# Fitting a nanobody to a bacterial VapC toxin

The surface this nanobody covers is a patch of helices and neighbouring loops, where nonpolar side chains lie among exposed backbone groups and a few charges. It belongs to the target, a bacterial VapC family toxin from a type II toxin-antitoxin system.

Target sequence: MSLGLLLESHAALWRIAAPDRLSGPARRALAEPRTRLHVSVVTAWELEMKAARGKLPLPPTLWGRMVEAGITFLPVSMAHALLAARLPLHHRDPIDRMIVAQAMTEGLTLVTKDPAAVAYGLPVLW

Starting nanobody: QVQLQESGGGLVEAGGSLRLSCLGSGLSSNFYNVGWFRQAPGKEREFVASIMMKNDRTNYADSVKGRFTISRDNAKNTVYLQMSSLKPEDTAVYYCAGYTKAAQLVWGQGTQVTVSS

All structures and binding outcomes here are computed predictions, not experimental measurements. Numbering is sequential along each chain, not by an antibody scheme. Target residues are always identified as such; all others belong to the nanobody, whose binding loops are CDR1, CDR2 and CDR3. Each mutant is compared with the parent sequence, the best design up to that point.

## 1. N59->Y

Does N59->Y, in CDR2, compromise binding?

Result: No, it strengthens predicted binding. N59 hydrogen bonds to the backbone of target L122 and touches target L122 and P123. Tyrosine gives up that bond but also reaches target V118 and V124, so its ring probably suits this nonpolar patch better. Elsewhere, K54 gains a salt bridge to target E106. This mutant becomes the parent sequence.

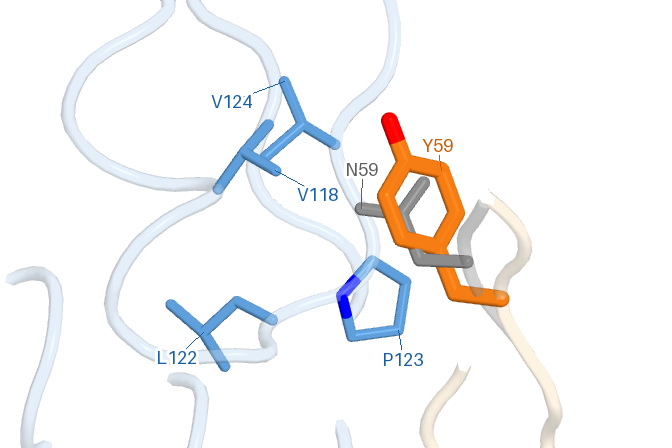
N59->Y, with the old side chain in gray, the new one in orange, and target V118, L122, P123 and V124 in blue. The close-ups each come from a single predicted structure, whose polar contacts are dashed; the text goes by what most predictions agree on, which may be fewer bonds.

## 2. R57->T, Y59->W, Y99->H

Would a mutant with R57->T and Y59->W in CDR2 and Y99->H in CDR3 lose grip on the target?

Result: Yes, its predicted grip loosens. T57 touches target P123, but loses target L3 and arginine's hydrogen bond to the backbone of target M1. W59 leaves target V118 and bonds to the backbone of target L122. Y99 lies against target L83, L87, P88, M104 and Y120, of which histidine keeps only M104, plausibly the costliest change.

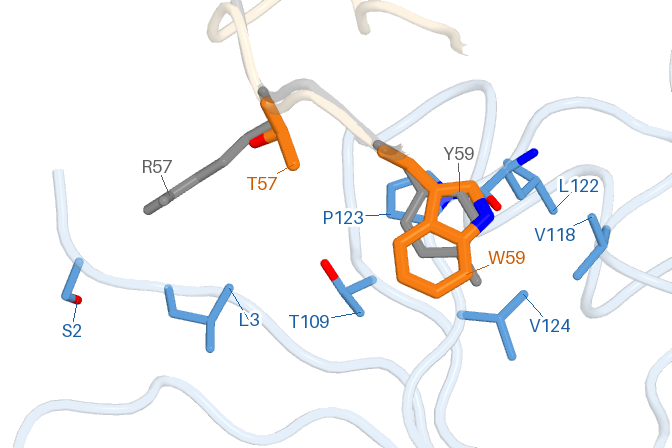
Y59->W and R57->T near target L3, V118, L122, P123 and V124.

## 3. Y32->F, N55->Q, A103->L

How does the mutant with Y32->F, N55->Q and A103->L, one in each CDR, stack up against the parent sequence?

Result: Far behind it in predicted binding. In the parent, Y32 rests on target L83, M104 and T105, N55 bonds to the backbone of target G107, and A103 sits against target L83 and R86. The mutant cannot be placed reliably, so its contacts cannot show which mutation is responsible.

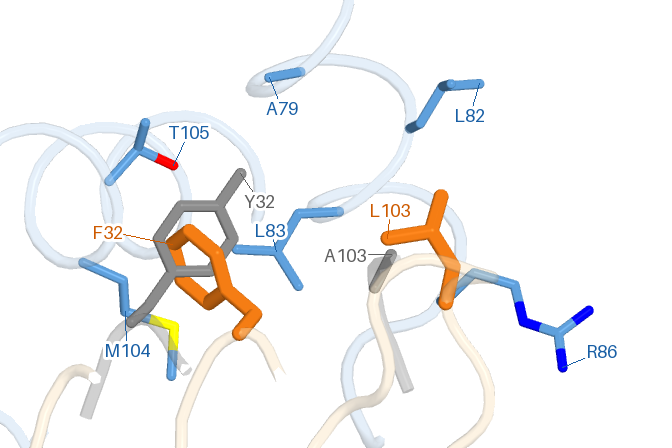
Y32->F and A103->L near target L83, R86, M104 and T105.

## 4. M52->L, Y59->N

Do M52->L and Y59->N, both in CDR2, make a stronger or weaker binder?

Result: Weaker, as modelled. Branched leucine keeps target G107 and P123 but loses methionine's contact with target M104. N59 recovers its backbone hydrogen bond, while its packing shrinks to target P123. Both mutations reduce nonpolar contact, and either could explain the decline.

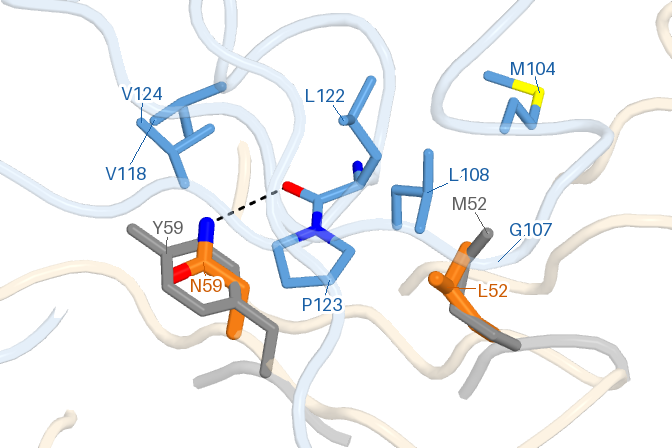
M52->L and Y59->N beside target M104, G107, V118, P123 and V124.

## 5. A102->T

Is A102->T, in CDR3, harmful or helpful to the complex?

Result: Harmful, in the prediction. The backbone of A102 hydrogen bonds to target R86, whereas T102 makes no lasting target contact here. Threonine has the same backbone groups, so the loss may reflect how the loop settles in this particular sequence.

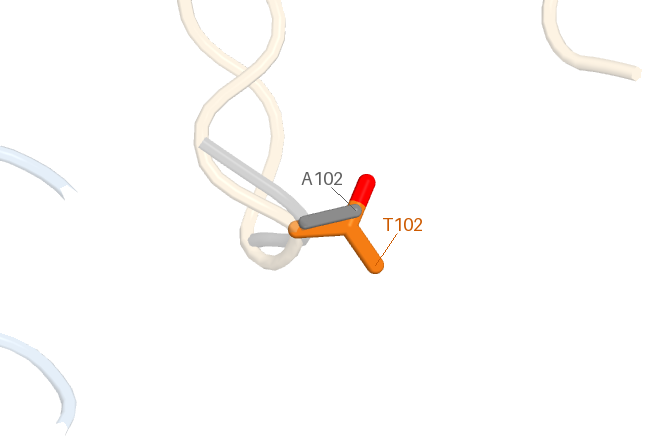
A102->T, with no target residue near enough to be drawn.

## 6. N33->L, N55->V

Is binding preserved, improved or reduced following N33->L in CDR1 and N55->V in CDR2?

Result: Predicted binding is improved. The asparagines give up hydrogen bonds to the backbone of target Y120 and G107. L33 instead lies against target M104 and G121, and V55 against target G107. M52 also gains target L108 and Y59 bonds to the backbone of target V124, while R57 loses its bond to target M1. Better packing may outweigh the lost bonds, though neither mutation can be credited alone. Both are carried forward.

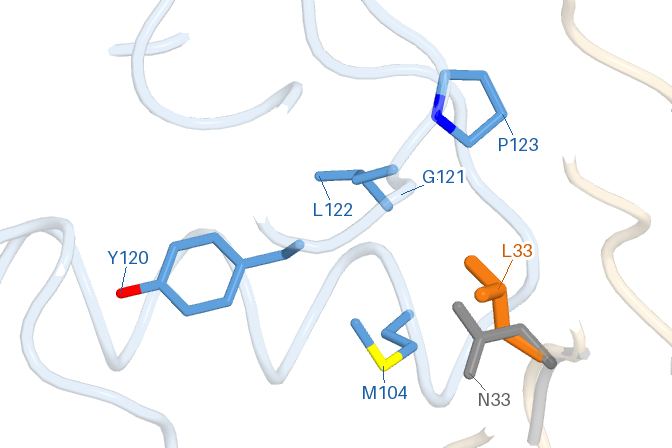
N33->L among target M104, Y120, G121 and L122.

## 7. S50->I, R57->F

Do S50->I and R57->F, both in CDR2, compromise binding?

Result: Yes, predicted binding is severely compromised. S50 sits against target G121 and hydrogen bonds to its backbone, while R57 leans on target L3. Both replacements are nonpolar, and isoleucine cannot make serine's bond, but no dependable complex emerges to separate their effects.

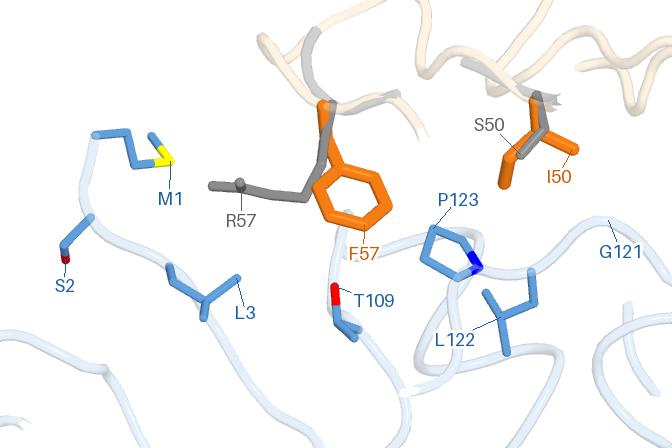
R57->F and S50->I, overlaid on the parent's pose near target L3, G121 and P123.

## 8. Y32->W

If the Y32->W mutant were made, would it lose grip on the target?

Result: No, its expected grip stays about the same. Tryptophan keeps target M104 and T105 but loses target L83. This CDR1 site appears to accept a larger ring without benefiting from it. The parent sequence keeps Y32.

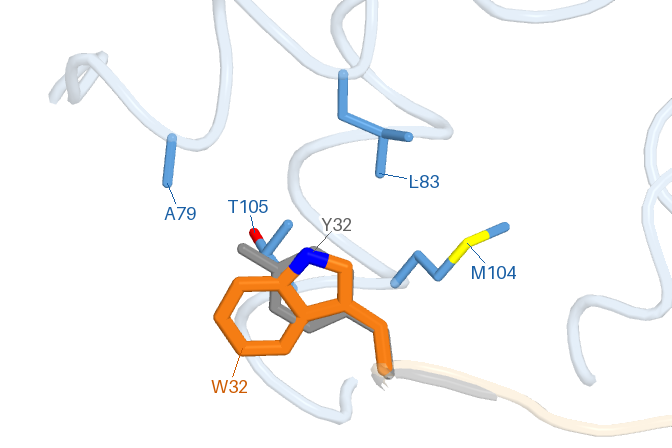
Y32->W beside target A79, L83, M104 and T105.

## 9. Y32->F, K54->L

How does the mutant with Y32->F in CDR1 and K54->L in CDR2 compare with the parent sequence?

Result: It falls far behind in the prediction, with no trustworthy bound arrangement. Phenylalanine lacks tyrosine's hydroxyl, and leucine cannot form lysine's salt bridge to target E106. Y32->F also appears in mutant 3, which casts suspicion on it without isolating it.

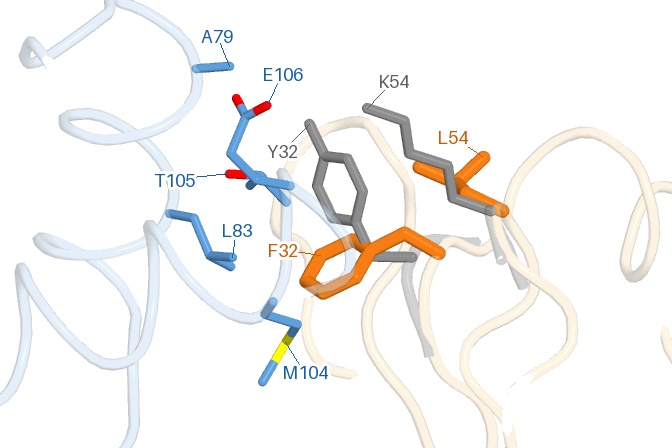
Y32->F and K54->L, overlaid on the parent's pose near target L83, M104, T105 and E106.

## 10. K54->H, L105->P

Is the mutant with K54->H in CDR2 and L105->P in CDR3 a stronger or weaker binder?

Result: Much weaker, by prediction, and its position on the target is uncertain. Histidine, mostly uncharged, is a poor substitute for lysine opposite target E106. Proline replaces a leucine that touches target P88, and it also constrains the backbone. Either mutation could contribute.

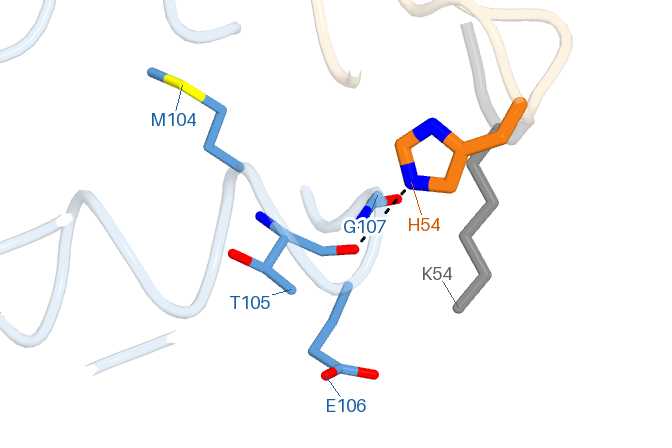
K54->H near target M104, T105, E106 and G107.

## 11. S50->I

Is S50->I on its own harmful or helpful to the complex?

Result: Very harmful, as computed. Again no reliable complex forms, so this mutation is enough to produce a loss like that of mutant 7. Serine's small hydroxyl group meets the backbone of target G121, where a branched hydrocarbon cannot hydrogen bond and probably lacks room.

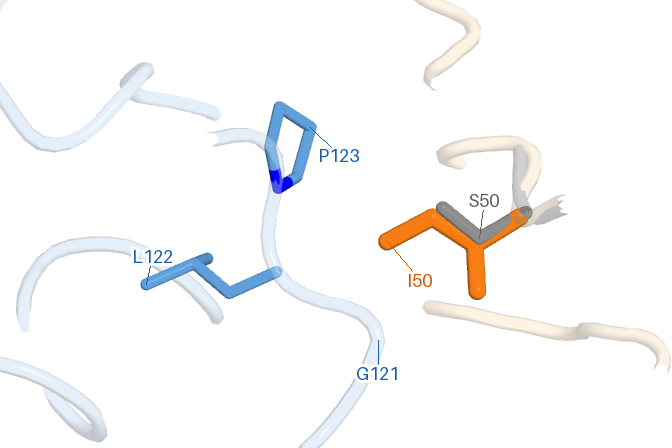
S50->I, overlaid on the parent's pose beside target G121, L122 and P123.

## 12. M52->S

Is binding preserved, improved or reduced following M52->S in CDR2?

Result: Predicted binding is reduced. Methionine spans target M104, G107, L108 and P123, whereas serine only grazes target G107. The short side chain probably leaves this site underfilled, and added contact between K54 and target E106 does not make up for it.

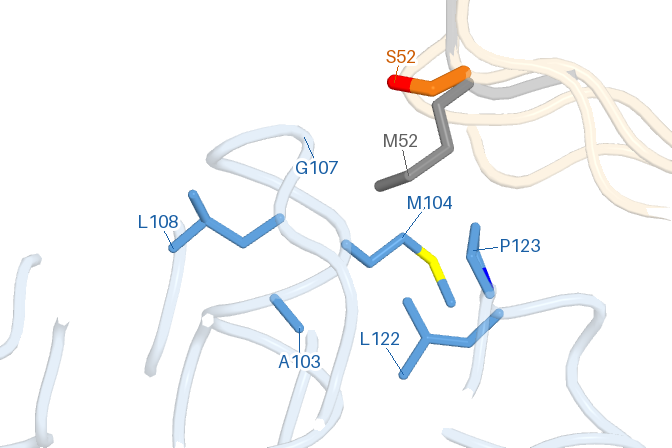
M52->S among target M104, G107, L108 and P123.

## 13. K54->T, Y59->F

Do K54->T and Y59->F, both in CDR2, compromise binding?

Result: No, predicted binding is about the same. T54 loses the salt bridge to target E106 and just brushes target G107. F59 loses the hydrogen bond to target V124, but still covers target L122, P123 and V124 and adds target V118. The ring seems to matter more than either polar contact, although opposing effects could be cancelling. Neither mutation is kept.

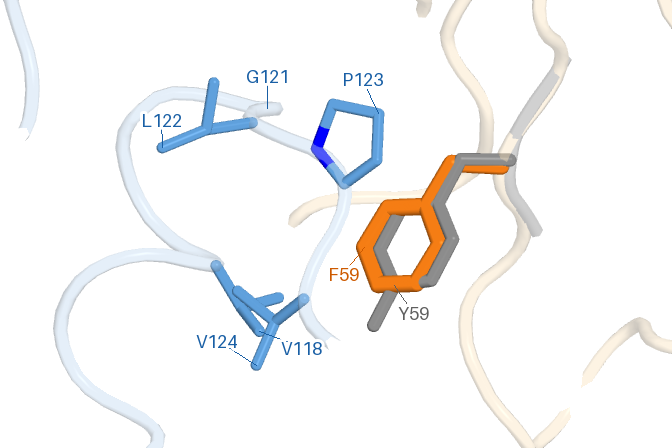
Y59->F beside target V118, L122, P123 and V124.

## 14. R57->V, A103->L

Would a mutant with R57->V in CDR2 and A103->L in CDR3 lose grip on the target?

Result: Yes, its modelled grip loosens greatly. V57 touches target P123 instead of target L3. L103 keeps alanine's contacts with target L82 and R86 but loses target L83. Y32 also leaves target L83, and K54 loses its salt bridge. Leucine may be too bulky against this helix, but the loss of arginine could matter as much.

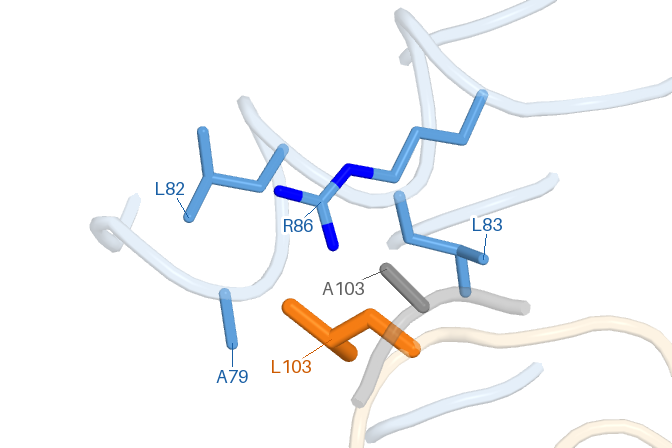
A103->L near target A79, L82, L83 and R86.

## 15. Y59->D

How does the Y59->D mutant stack up against the parent sequence?

Result: Far behind it in predicted binding, with no convincing placement on the target. Tyrosine covers target L122, P123 and V124. Aspartate removes that CDR2 ring and brings a charge that is probably costly to bury against nonpolar side chains.

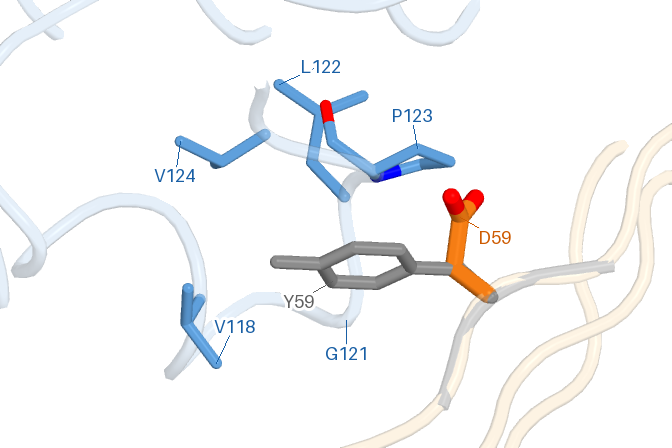
Y59->D, overlaid on the parent's pose beside target V118, L122, P123 and V124.

## 16. M52->Y, V55->N, A102->T

Do M52->Y and V55->N in CDR2, with A102->T in CDR3, make a stronger or weaker binder?

Result: Stronger, as predicted. Y52 keeps methionine's packing partners and adds hydrogen bonds to the backbone of target A103 and L108. N55 regains its bond to target G107, and T102, unlike in mutant 5, retains the backbone bond to target R86.

Elsewhere, L33 shifts from target G121 to target L122, and Y99 bonds to the backbone of target Y120. S50 loses its packing against target G121, and Y59 its bond to target V124. Y52 is a plausible source of the gain, but it is not tested alone. All three mutations are carried forward.

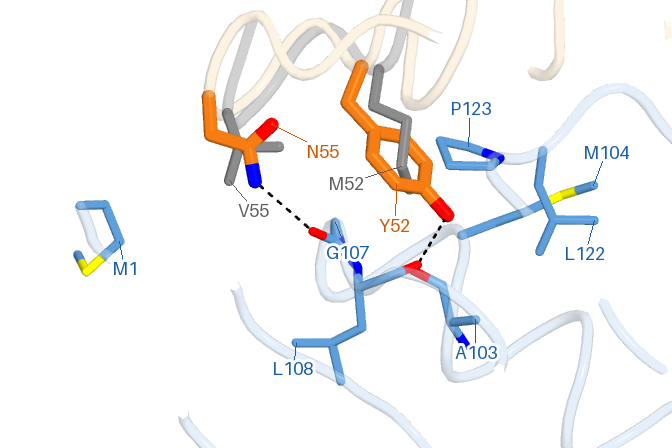
M52->Y and V55->N among target A103, M104, G107, L108 and P123.

## 17. Y52->F, Y59->N, Q104->E

Are Y52->F and Y59->N in CDR2, with Q104->E in CDR3, harmful or helpful?

Result: Harmful to the modelled complex. F52 keeps the packing and adds target L122, but has no hydroxyl for the backbone bonds. N59 bonds to the backbone of target L122 yet packs only against target P123. Neither Q104 nor E104 steadily touches the target. L33 returns from target L122 to target G121, and Y99 loses its bond to target Y120. The missing tyrosines are the likelier causes.

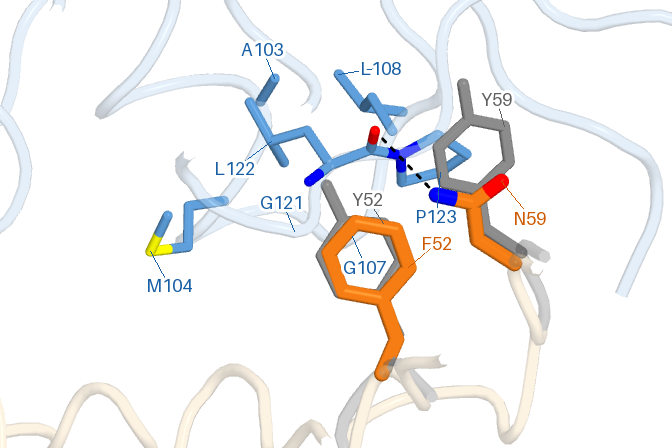
Y52->F and Y59->N near target A103, M104, L108, L122 and P123.

## 18. Y52->R

Is binding preserved, improved or reduced following Y52->R in CDR2?

Result: Predicted binding is sharply reduced, and no credible complex is found. Tyrosine fills the space among target M104, G107, L108 and P123 while bonding to the backbone. Arginine is long and can donate hydrogen bonds, but its charge probably fits poorly in this largely nonpolar site.

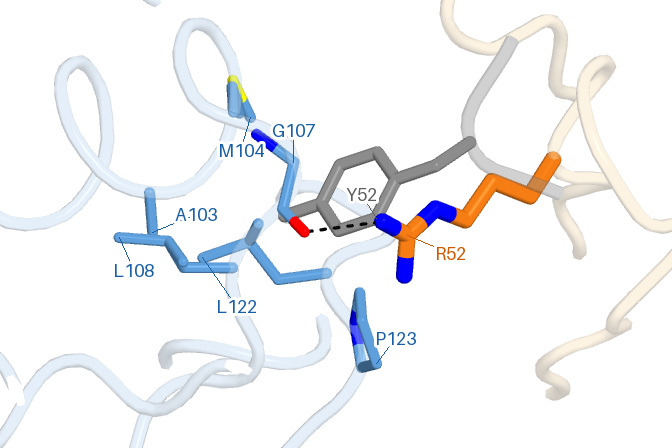
Y52->R among target A103, M104, G107, L108 and P123.

## Which design comes out best?

Mutant 16 is the best overall, with a confidently modelled interface and far better predicted binding than the start. It carries N33->L, M52->Y, N59->Y and A102->T, while position 55 is back to its original asparagine.

Final nanobody: QVQLQESGGGLVEAGGSLRLSCLGSGLSSNFYLVGWFRQAPGKEREFVASIYMKNDRTYYADSVKGRFTISRDNAKNTVYLQMSSLKPEDTAVYYCAGYTKTAQLVWGQGTQVTVSS

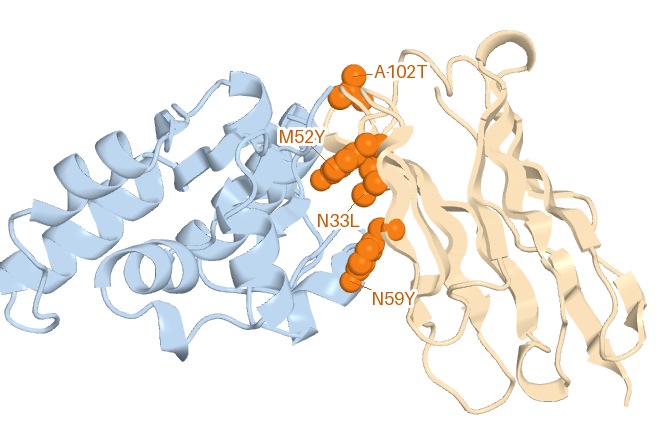
The whole final complex, with the target pale blue, the nanobody pale orange and the side chains that differ from the start as orange spheres.

## What does this target want from a binder?

The predictions favor covering the target's nonpolar side chains while hydrogen bonding to its exposed backbone. In CDR2, that means tyrosine at 52, which does both, tyrosine or phenylalanine at 59 over target L122 to V124, and a small serine at 50 against target G121.

Around target M104, the favored design places an aromatic ring at 32, leucine at 33 and tyrosine at 99. Framework F47, never varied, covers target V118 and G121. A small A103 fits against target L82, L83 and R86, while N55, R57 and L105 add supporting contacts. The K54 salt bridge appears dispensable, at least alongside F59, and the effect of T102 seems to depend on the surrounding sequence.

The predictions most clearly disfavor isoleucine at 50, serine or arginine at 52, and aspartate at 59, each tested alone. Y32->F, Y99->H, A103->L, L105->P and replacements of R57 also warrant caution, though they are seen only in combination with other mutations.